The target was an acyl-CoA transferase, or possibly one domain of it. Its binding site comprised an exposed β-strand edge, the adjoining face of the sheet and the flanking loops.

Target sequence: MIVTHIRTTIRAYVVAMIKGSALVGSRVEASRARPLRRGELTSAFVYTPAEQSEDIDTDGSQNRRIRVKIDVVTKGEEDGRQDDLDGFALYVEQKFAADPHLGGLASATEYRSTDFAANTEGEKTLQVMSITYEVTAFTLNSDPETTL

Starting minibinder, 71 residues: NNYSSMTFSKKEMKEIKKELKERLEEIRKEYGAEDMTDMEVAEEYFDGYSQIAIRLALYEIEFEEEEEEEQ

Computed backbone of the complex, before any changes:
């Protein structure tokens, strides 16, 4: 029996939840396995780069605090681009606010930070915005979410 | 406030990329992180630069490598 780790399930849920924004459309993927394509349109990527968990009780239950990062990577002109990125950030924040328990996967979701970076002089200029949420979930040690 | 915005010169980005290219595989082996992506390894184990700078550099490396393959 194949089990799916809670982090994988959360990434997939968040990917589905944030698809459809004006900026990225359906170009949302969990964890990049492939490089960006030449001429790639603005895309979002969902990562779970860190987790801290602790046992809650003697039943083997865990309280997991999972860091979820949503990166938007864009190429091109600077005019109005920051406004587009802020629009996406608003979209993401509205999605989490409307579904703060991720369809029952999470006991809590909390906004943590937004970070921007750009290369001011690069020949192939990219901009990255990274939005960080902390997602709290309970799992059993012997059954970490779902089986497939 | 949990917001930051950074800009980097071409020289700064070149330095970050160089260090990533030289050390990332060594770090992956040192911490037994062979199943992790470069982004995950860097987030967890790579330090000396801000996380957003590292992420930008990795995306630029990937973008540059794709262009080379198309030639």
């Amino acid at each position: 029996m194949i089990v799916t780790h809670i982090r994988t399930t959360i990434r997939a849920y968040v990917v589905a939840m944030i698809k459809g924004s004006a900026l990225v459309g359906s170009r949302v993927e969990a964890s990049r396995a492939r490089p960006l394509r030449r001429g790639e349109l603005t895309s979002a990527f969902v990562y779970t780069p860190a987790e801290q968990s602790e046992d809650i009780d003697t039943d083997g239950s865990q309280n997991r605090r999972i860091r979820v990062k949503i990166d938007v990577v864009t190429k091109g002109e600077e005019d109005g681009r920051q406004d587009d990125l802020d629009g996406f950030a608003l979209y993401v924040e509205q999605k989490f606010a409307a579904d703060p328990h991720l369809g029952g996967l999470a006991s809590a979701t909390e906004y943590r930070s937004t970070d921007f970076a750009a290369n001011t002089e690069g020949e192939k200029t990219l901009q990255v915005m990274s939005i960080t949420y902390e997602v709290t979930a309970f799992t059993l040690n012997s059954d970490p979410e779902t089986t497939l | 406030n949990n917001y930051s915005s950074m800009t980097f010169s071409k020289k700064e980005m070149k330095e970050i990329k160089k260090e990533l290219k030289e050390r990332l595989e060594e770090i992956r082996k040192e911490y037994g992180a062979e199943d992790m992506t470069d982004m995950e390894v860097a987030e967890e184990y790579f330090d000396g630069y801000s996380q957003i700078a590292i992420r930008l550099a990795l995306y630029e490396i990937e973008f540059e490598e794709e262009e080379e393959e198309e030639q």

The binder's N-terminal strand paired with target residues T114 to T120, while its fourth helix lay across the sheet and reached the target's R32 to R38 segment. All structures and binding effects here were computed predictions, and none was tested experimentally.

## Design 1: T7D/I52Y/E66W

T7D/I52Y/E66W ranked lower than the start, which remained the working design. Binder T7 had touched target T120, I52 had rested against target D115 to A117 and V128, and E66 had hydrogen-bonded to the target backbone at R37 and R38. The variant could not be placed reliably, so crowding by the new aromatic rings was only a possible cause.

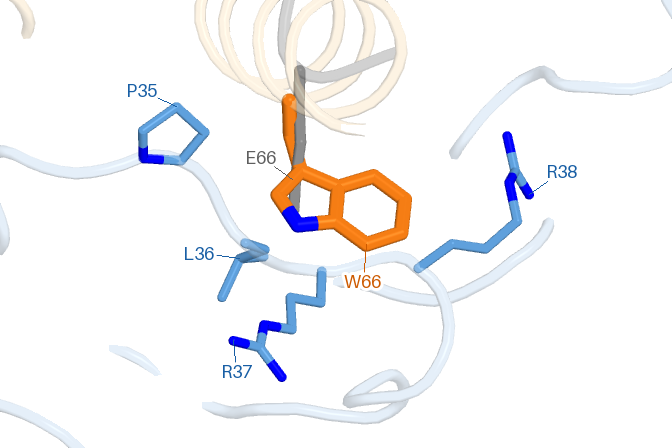
E66W is shown near target P35 to R38, with the old side chain gray, the new one orange and target residues blue. The close-ups each come from a single predicted structure, whose polar contacts are dashed; the discussion ignores those that don't recur across predictions.

## Design 2: R55Q/E62L/F63N

Predicted affinity decreased with R55Q/E62L/F63N. Binder R55 and E62 had formed salt bridges with target D71 and R32, respectively, and F63 had lain against target L36 to R38. Two charges and a ring disappeared together, and without a dependable pose their effects could not be separated.

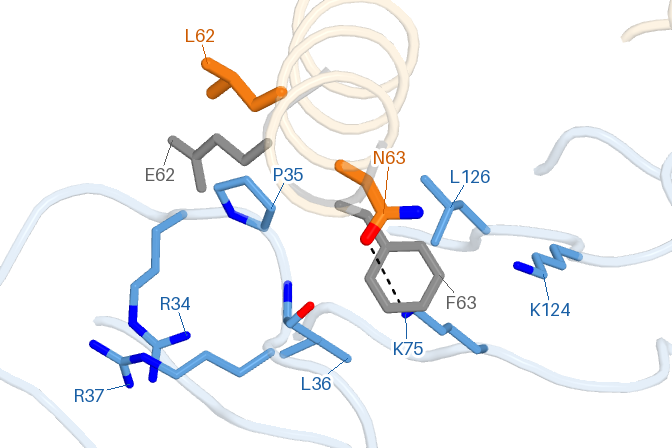
F63N and E62L are shown with target R34 to R37, K75, K124 and L126.

## Design 3: Y59I

Y59I alone ranked lower. The binder's tyrosine had contacted target R32, F45, V73 and V128 and hydrogen-bonded to Y47 and D71. Isoleucine reached only target V73, L126 and V128, suggesting that a shorter, nonpolar side chain served just part of this mixed pocket.

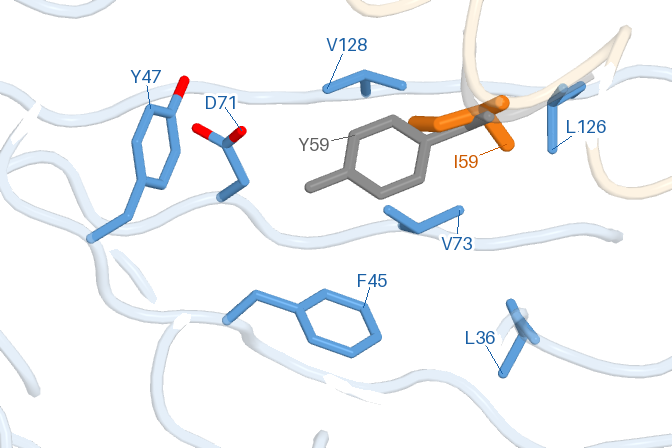
Y59I is shown among target F45, Y47, D71, V73, L126 and V128.

## Design 4: M6I/M39L/F63E

With M6I/M39L/F63E, predicted affinity decreased. Binder I6 kept the strand pairing and added contact with target A117, while L39 still met target Y47. Binder E63 exchanged the ring's broad contacts for a salt bridge to target K75. Elsewhere, binder N2 lost its hydrogen bond to the target's R112 backbone. No single mutation could be blamed.

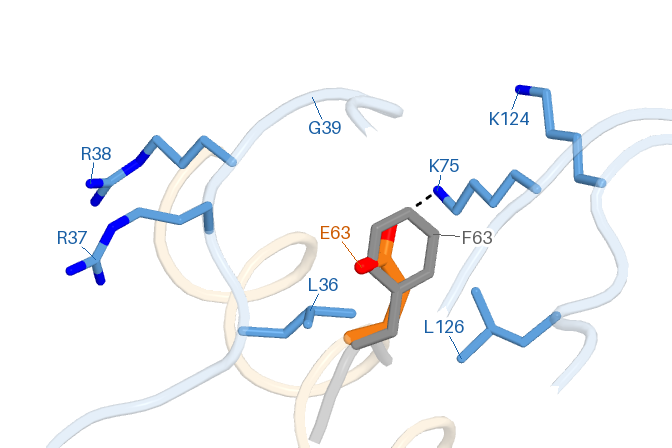
F63E is shown near target L36 to G39, K75 and K124.

## Design 5: M6Q/D35N/E62L

M6Q/D35N/E62L left the ranking essentially unchanged and was not kept. Binder Q6 preserved the backbone hydrogen bonds to target F116 and A118, and position 35 made no lasting target contact in either form. Binder L62 stayed against target P35 but gave up the salt bridge to R32, which appeared dispensable in this combination.

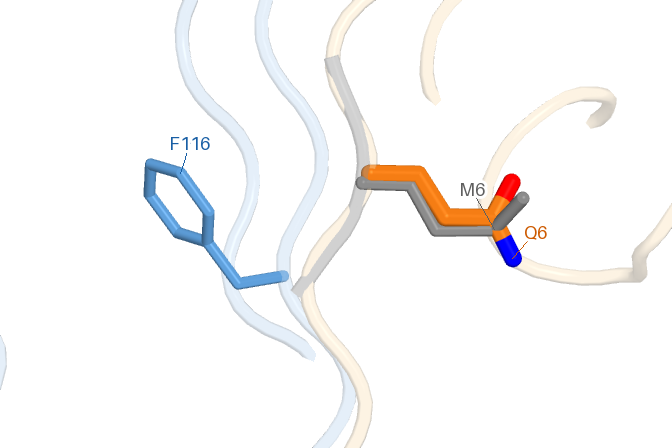
M6Q is shown beside target F116.

## Design 6: F63E

On its own, F63E ranked about level with the working design. The glutamate formed a salt bridge with target K75 and a hydrogen bond to the L36 backbone, plausibly offsetting the lost ring contacts and binder E66's lost hydrogen bonds. Design 4's decline therefore probably involved its other mutations.

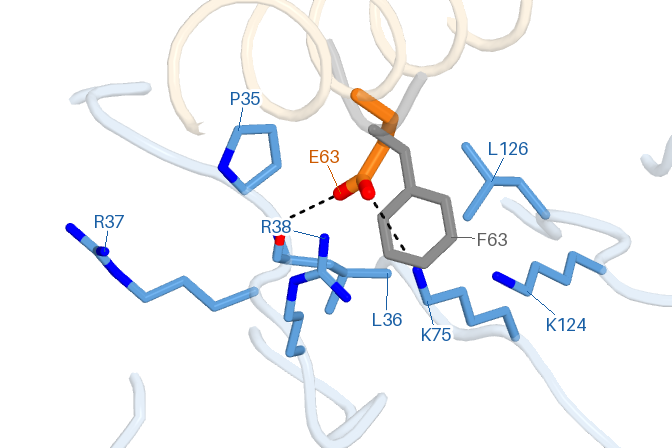
F63E is shown with target P35 to R38, K75, K124 and L126.

## Design 7: R55H/L56E/E62R

R55H/L56E/E62R ranked far lower. No trustworthy pose emerged, but the earlier contacts suggested reasons. L56E put a charge where leucine had covered target A117, L126 and V128. R55H probably weakened the pairing with target D71, and E62R risked repelling target R32.

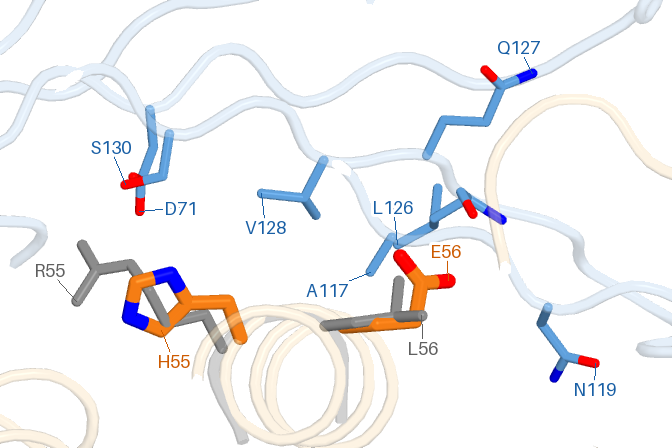
R55H and L56E are overlaid on the earlier design's pose, near target D71, A117, L126 and V128.

## Design 8: S4T/M6Q/Y59F

Predicted affinity decreased for S4T/M6Q/Y59F. Binder T4 and Q6 preserved their positions' hydrogen bonds. Binder F59 retained the ring contacts but, lacking a hydroxyl, lost the hydrogen bonds to target Y47 and D71. That was the likeliest cause, although it was not isolated and binder E60 also lost its bond to target N119.

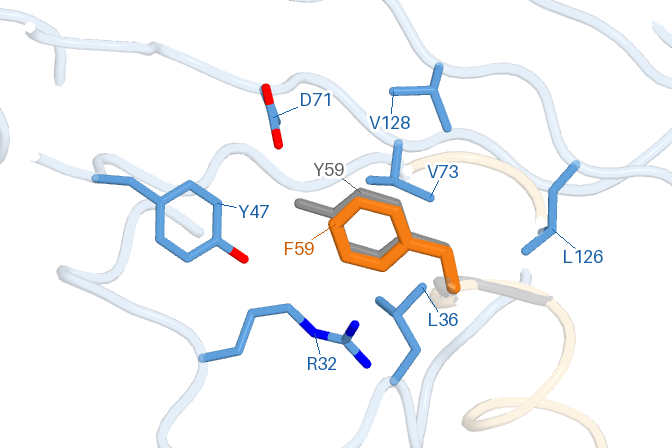
Y59F is shown among target R32, Y47, D71, V73 and V128.

## Design 9: E60D

E60D made no appreciable difference to predicted affinity and was not adopted. The shorter acid still touched target L126 but no longer hydrogen-bonded to N119, suggesting that this bond contributed little here.

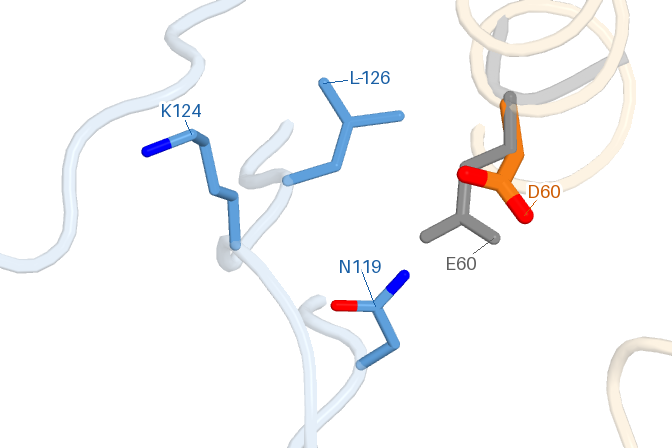
E60D is shown with target N119, K124 and L126.

## Design 10: S4W/E44N/Y59I

S4W/E44N/Y59I sharply decreased predicted affinity, and the pose became uncertain. Binder S4 had hydrogen-bonded to target D115, whereas E44 had only grazed target P49. Y59I had already been unfavorable alone, and replacing the small serine with tryptophan may have compounded the loss.

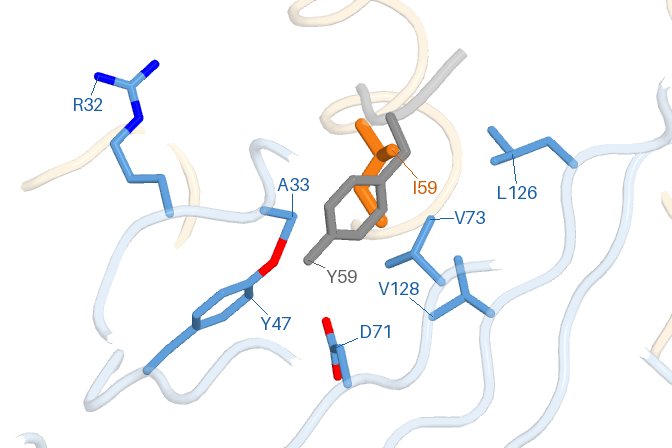
Y59I is shown near target R32, Y47, D71, V73 and V128.

## Design 11: S4T/K21R/F63E

The ranking held roughly steady with S4T/K21R/F63E, so the start remained the working design. Binder T4 kept a hydroxyl and the bond to target D115, while position 21 had no persistent target contact before or after. Binder E63 again engaged target K75 and the L36 backbone, apparently compensating for the missing ring.

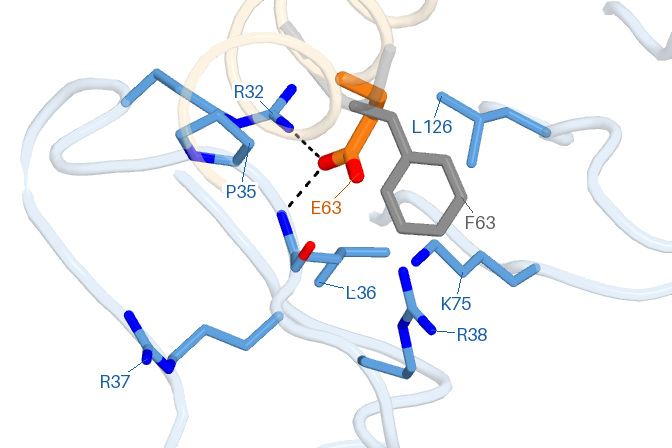
F63E is shown beside target P35 to R38, K75 and L126.

## Design 12: M6Q/S9T

M6Q/S9T ranked higher and became the working design. Binder Q6 kept the same backbone pairing. Binder S9 had only brushed target N119 and T120, whereas T9 rested against target E121, and binder M13 and L56 gained contacts with target N119 and Q127, respectively. Threonine's extra methyl may have helped settle the binder's loop, but neither mutation was tested alone.

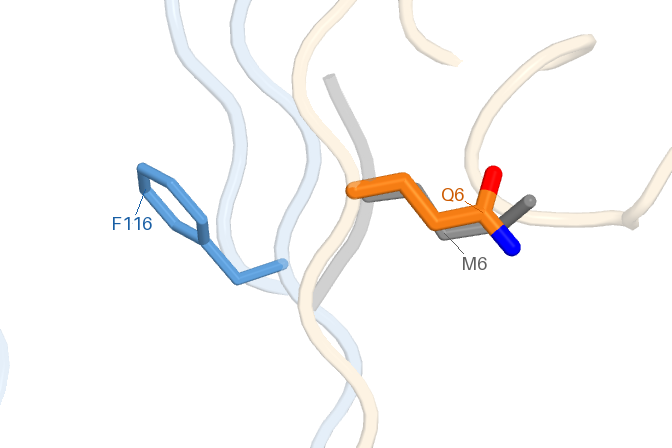
M6Q is shown next to target F116.

## Design 13: F63V

Predicted affinity increased with F63V, which was carried forward. In the working design, the phenylalanine had contacted target L36, L41 and L126. Valine met target L36 and R38, and binder K10 regained contact with target E121. A compact nonpolar group seemed to fit this rim of the site more comfortably than a ring.

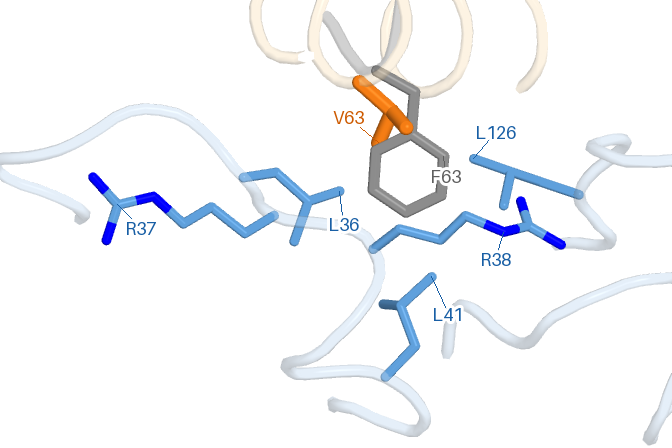
F63V is shown with target L36 to R38, L41 and L126.

## Design 14: F8L/E43Q/S50E

F8L/E43Q/S50E ranked higher, and all three mutations entered the working design. Binder L8 kept its backbone bond to target A118 but lost the one to T120, and position 50 still lacked a stable contact. Binder Q43 touched target Y47 as well as P49, while binder R55 gained a hydrogen bond to target S130, despite nearing the positive K69. These additions may explain the gain, though no mutation was isolated.

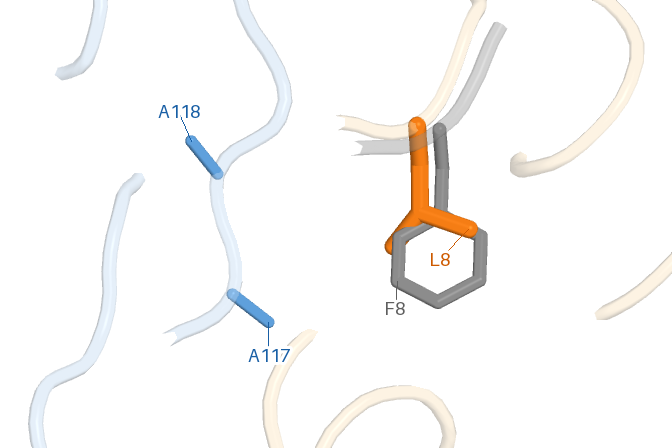
F8L is shown beside target A117 and A118.

## Design 15: R55Q/E62L

R55Q/E62L ranked lower than the new working design. Binder Q55 scarcely reached target D71, losing arginine's salt bridge and its hydrogen bond to target S130. Binder L62 touched target P35 but lost the bonds to R32 and the L36 backbone. Since design 5 had tolerated E62L, R55Q was the stronger suspect, although the surrounding sequence differed.

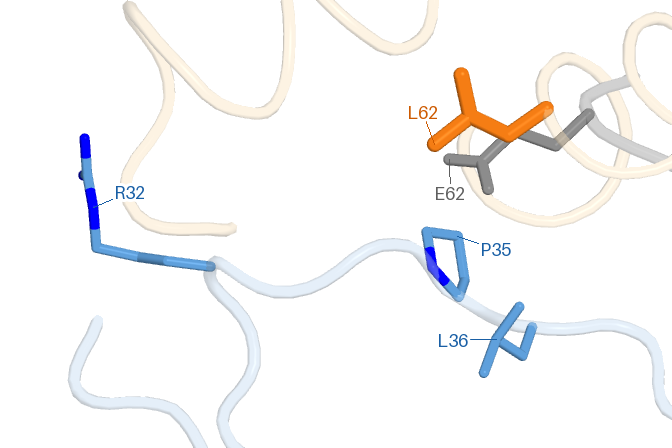
E62L is shown with target R32, P35 and L36.

## Design 16: S4T/Q43E/E62L

S4T/Q43E/E62L decreased predicted affinity. Binder T4 retained its hydrogen bonds, but E43 left target Y47 and P49 for a bond to S31, and binder L62 lost the salt bridge to target R32. Binder M39 and Y59 also lost interactions with target Y47. Together these losses apparently outweighed a new salt bridge from binder E50 to target R67.

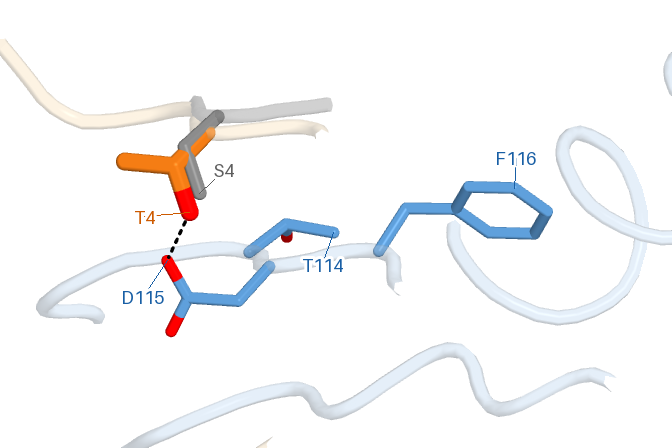
S4T is shown alongside target T114, D115 and F116.

## Design 17: I52M/L56H/Y59E

A large decrease in predicted affinity followed I52M/L56H/Y59E. All three original side chains had converged on target V128, with binder I52 and L56 also covering target A117. The variant's placement was unreliable, but polar histidine and charged glutamate were probably poor partners for this largely nonpolar patch.

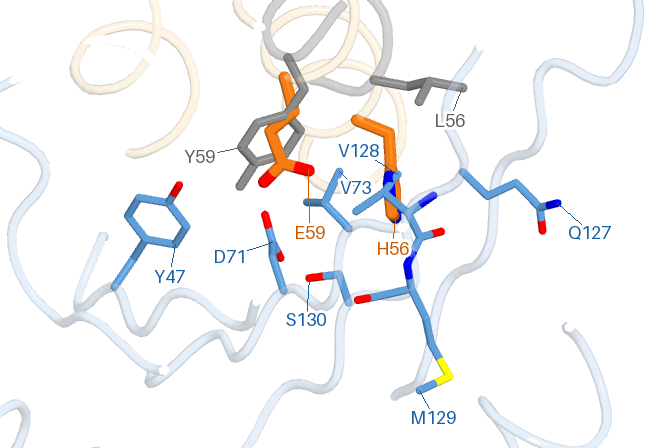
Y59E and L56H are superimposed on the earlier design's pose, near target Y47, D71, V73 and V128.

## Design 18: E60N

E60N ranked far lower by itself. In the working design, the glutamate had hydrogen-bonded to target N119 and the L126 backbone, while asparagine gave no credible pose. The similarly short aspartate had been tolerated in design 9, so losing the charge may have mattered, or the position may have become more demanding since then. The contacts did not settle this.

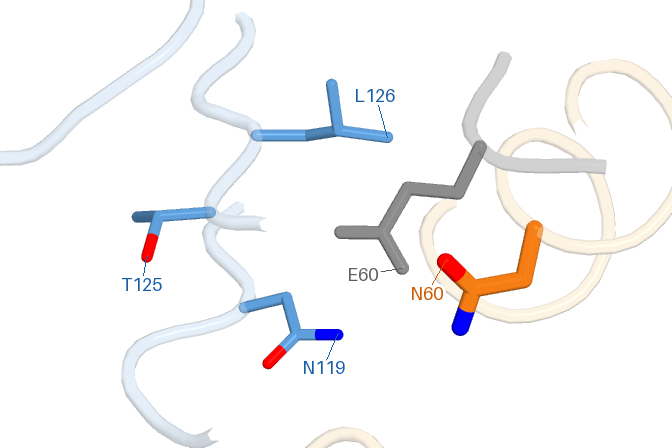
E60N is shown with target N119, T125 and L126.

## Design 19: Y3R/Q43Y/R55K

Predicted affinity decreased greatly with Y3R/Q43Y/R55K. Binder R3 lost most of tyrosine's contact with target T114, Y43 added a hydrogen bond to target D71, and K55 preserved the bonds to target D71 and S130. Binder M39, L56 and Y59 lost contact with target Y47, Q127 and F45, respectively. That hinted at a shifted interface but did not explain so large a drop.

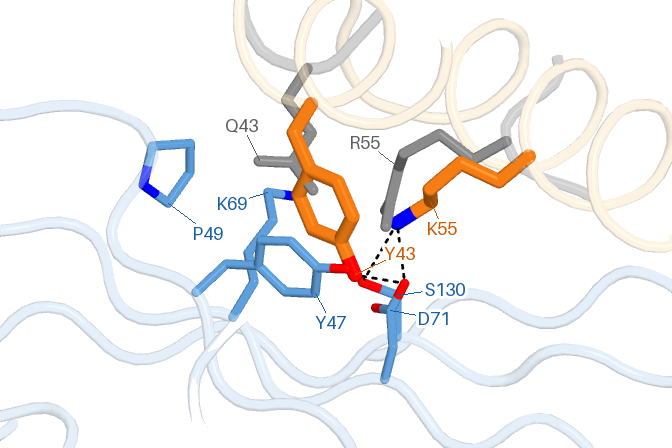
Q43Y and R55K are shown among target Y47, P49, K69, D71 and S130.

## The final design

Design 14 was the best overall and ranked far higher than the start. It carried M6Q/F8L/S9T/E43Q/S50E/F63V, and its interface was predicted with confidence.

Final sequence: NNYSSQTLTKKEMKEIKKELKERLEEIRKEYGAEDMTDMEVAQEYFDGYEQIAIRLALYEIEVEEEEEEEQ

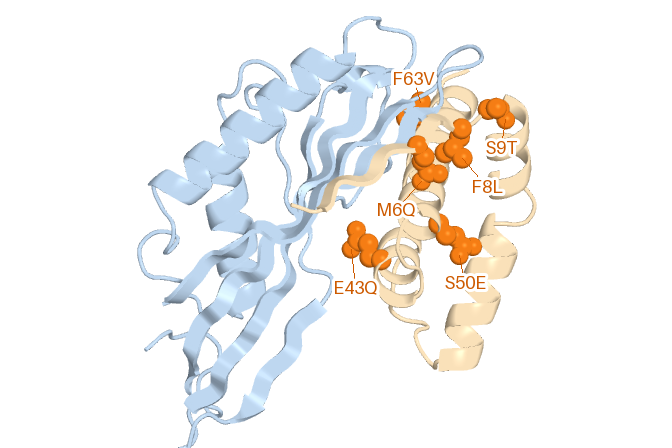
The final complex is shown with the target pale blue, the binder pale orange and side chains that differ from the start as orange spheres.

## What the target wants from a binder

The predictions favored a strand paired with target T114, F116 and A118 through binder positions 2, 4, 6 and 8. Serine or threonine at binder position 4 supplied a hydrogen bond to target D115. Binder Q6 with T9, and L8 with Q43 and E50, were favored as groups, with no individual credit established.

On the sheet face, the preferred helix placed nonpolar I52 and L56 over target A117 and V128. Tyrosine at binder position 59 offered both a ring for target F45 and V73 and a hydroxyl for target Y47 and D71. Around this core, the predictions favored binder R55 facing target D71, an acid at binder position 60 near target N119, and a compact valine at binder position 63 against target L36. Binder E62, opposite target R32, was the safer choice, though one combination tolerated leucine.

The clearest changes to avoid, each unfavorable alone in the predictions, were Y59I and E60N. Evidence from combined mutations also argued against removing the binder's Y59 hydroxyl, replacing R55, making position 56 polar, or putting bulky aromatics at positions 4 and 52.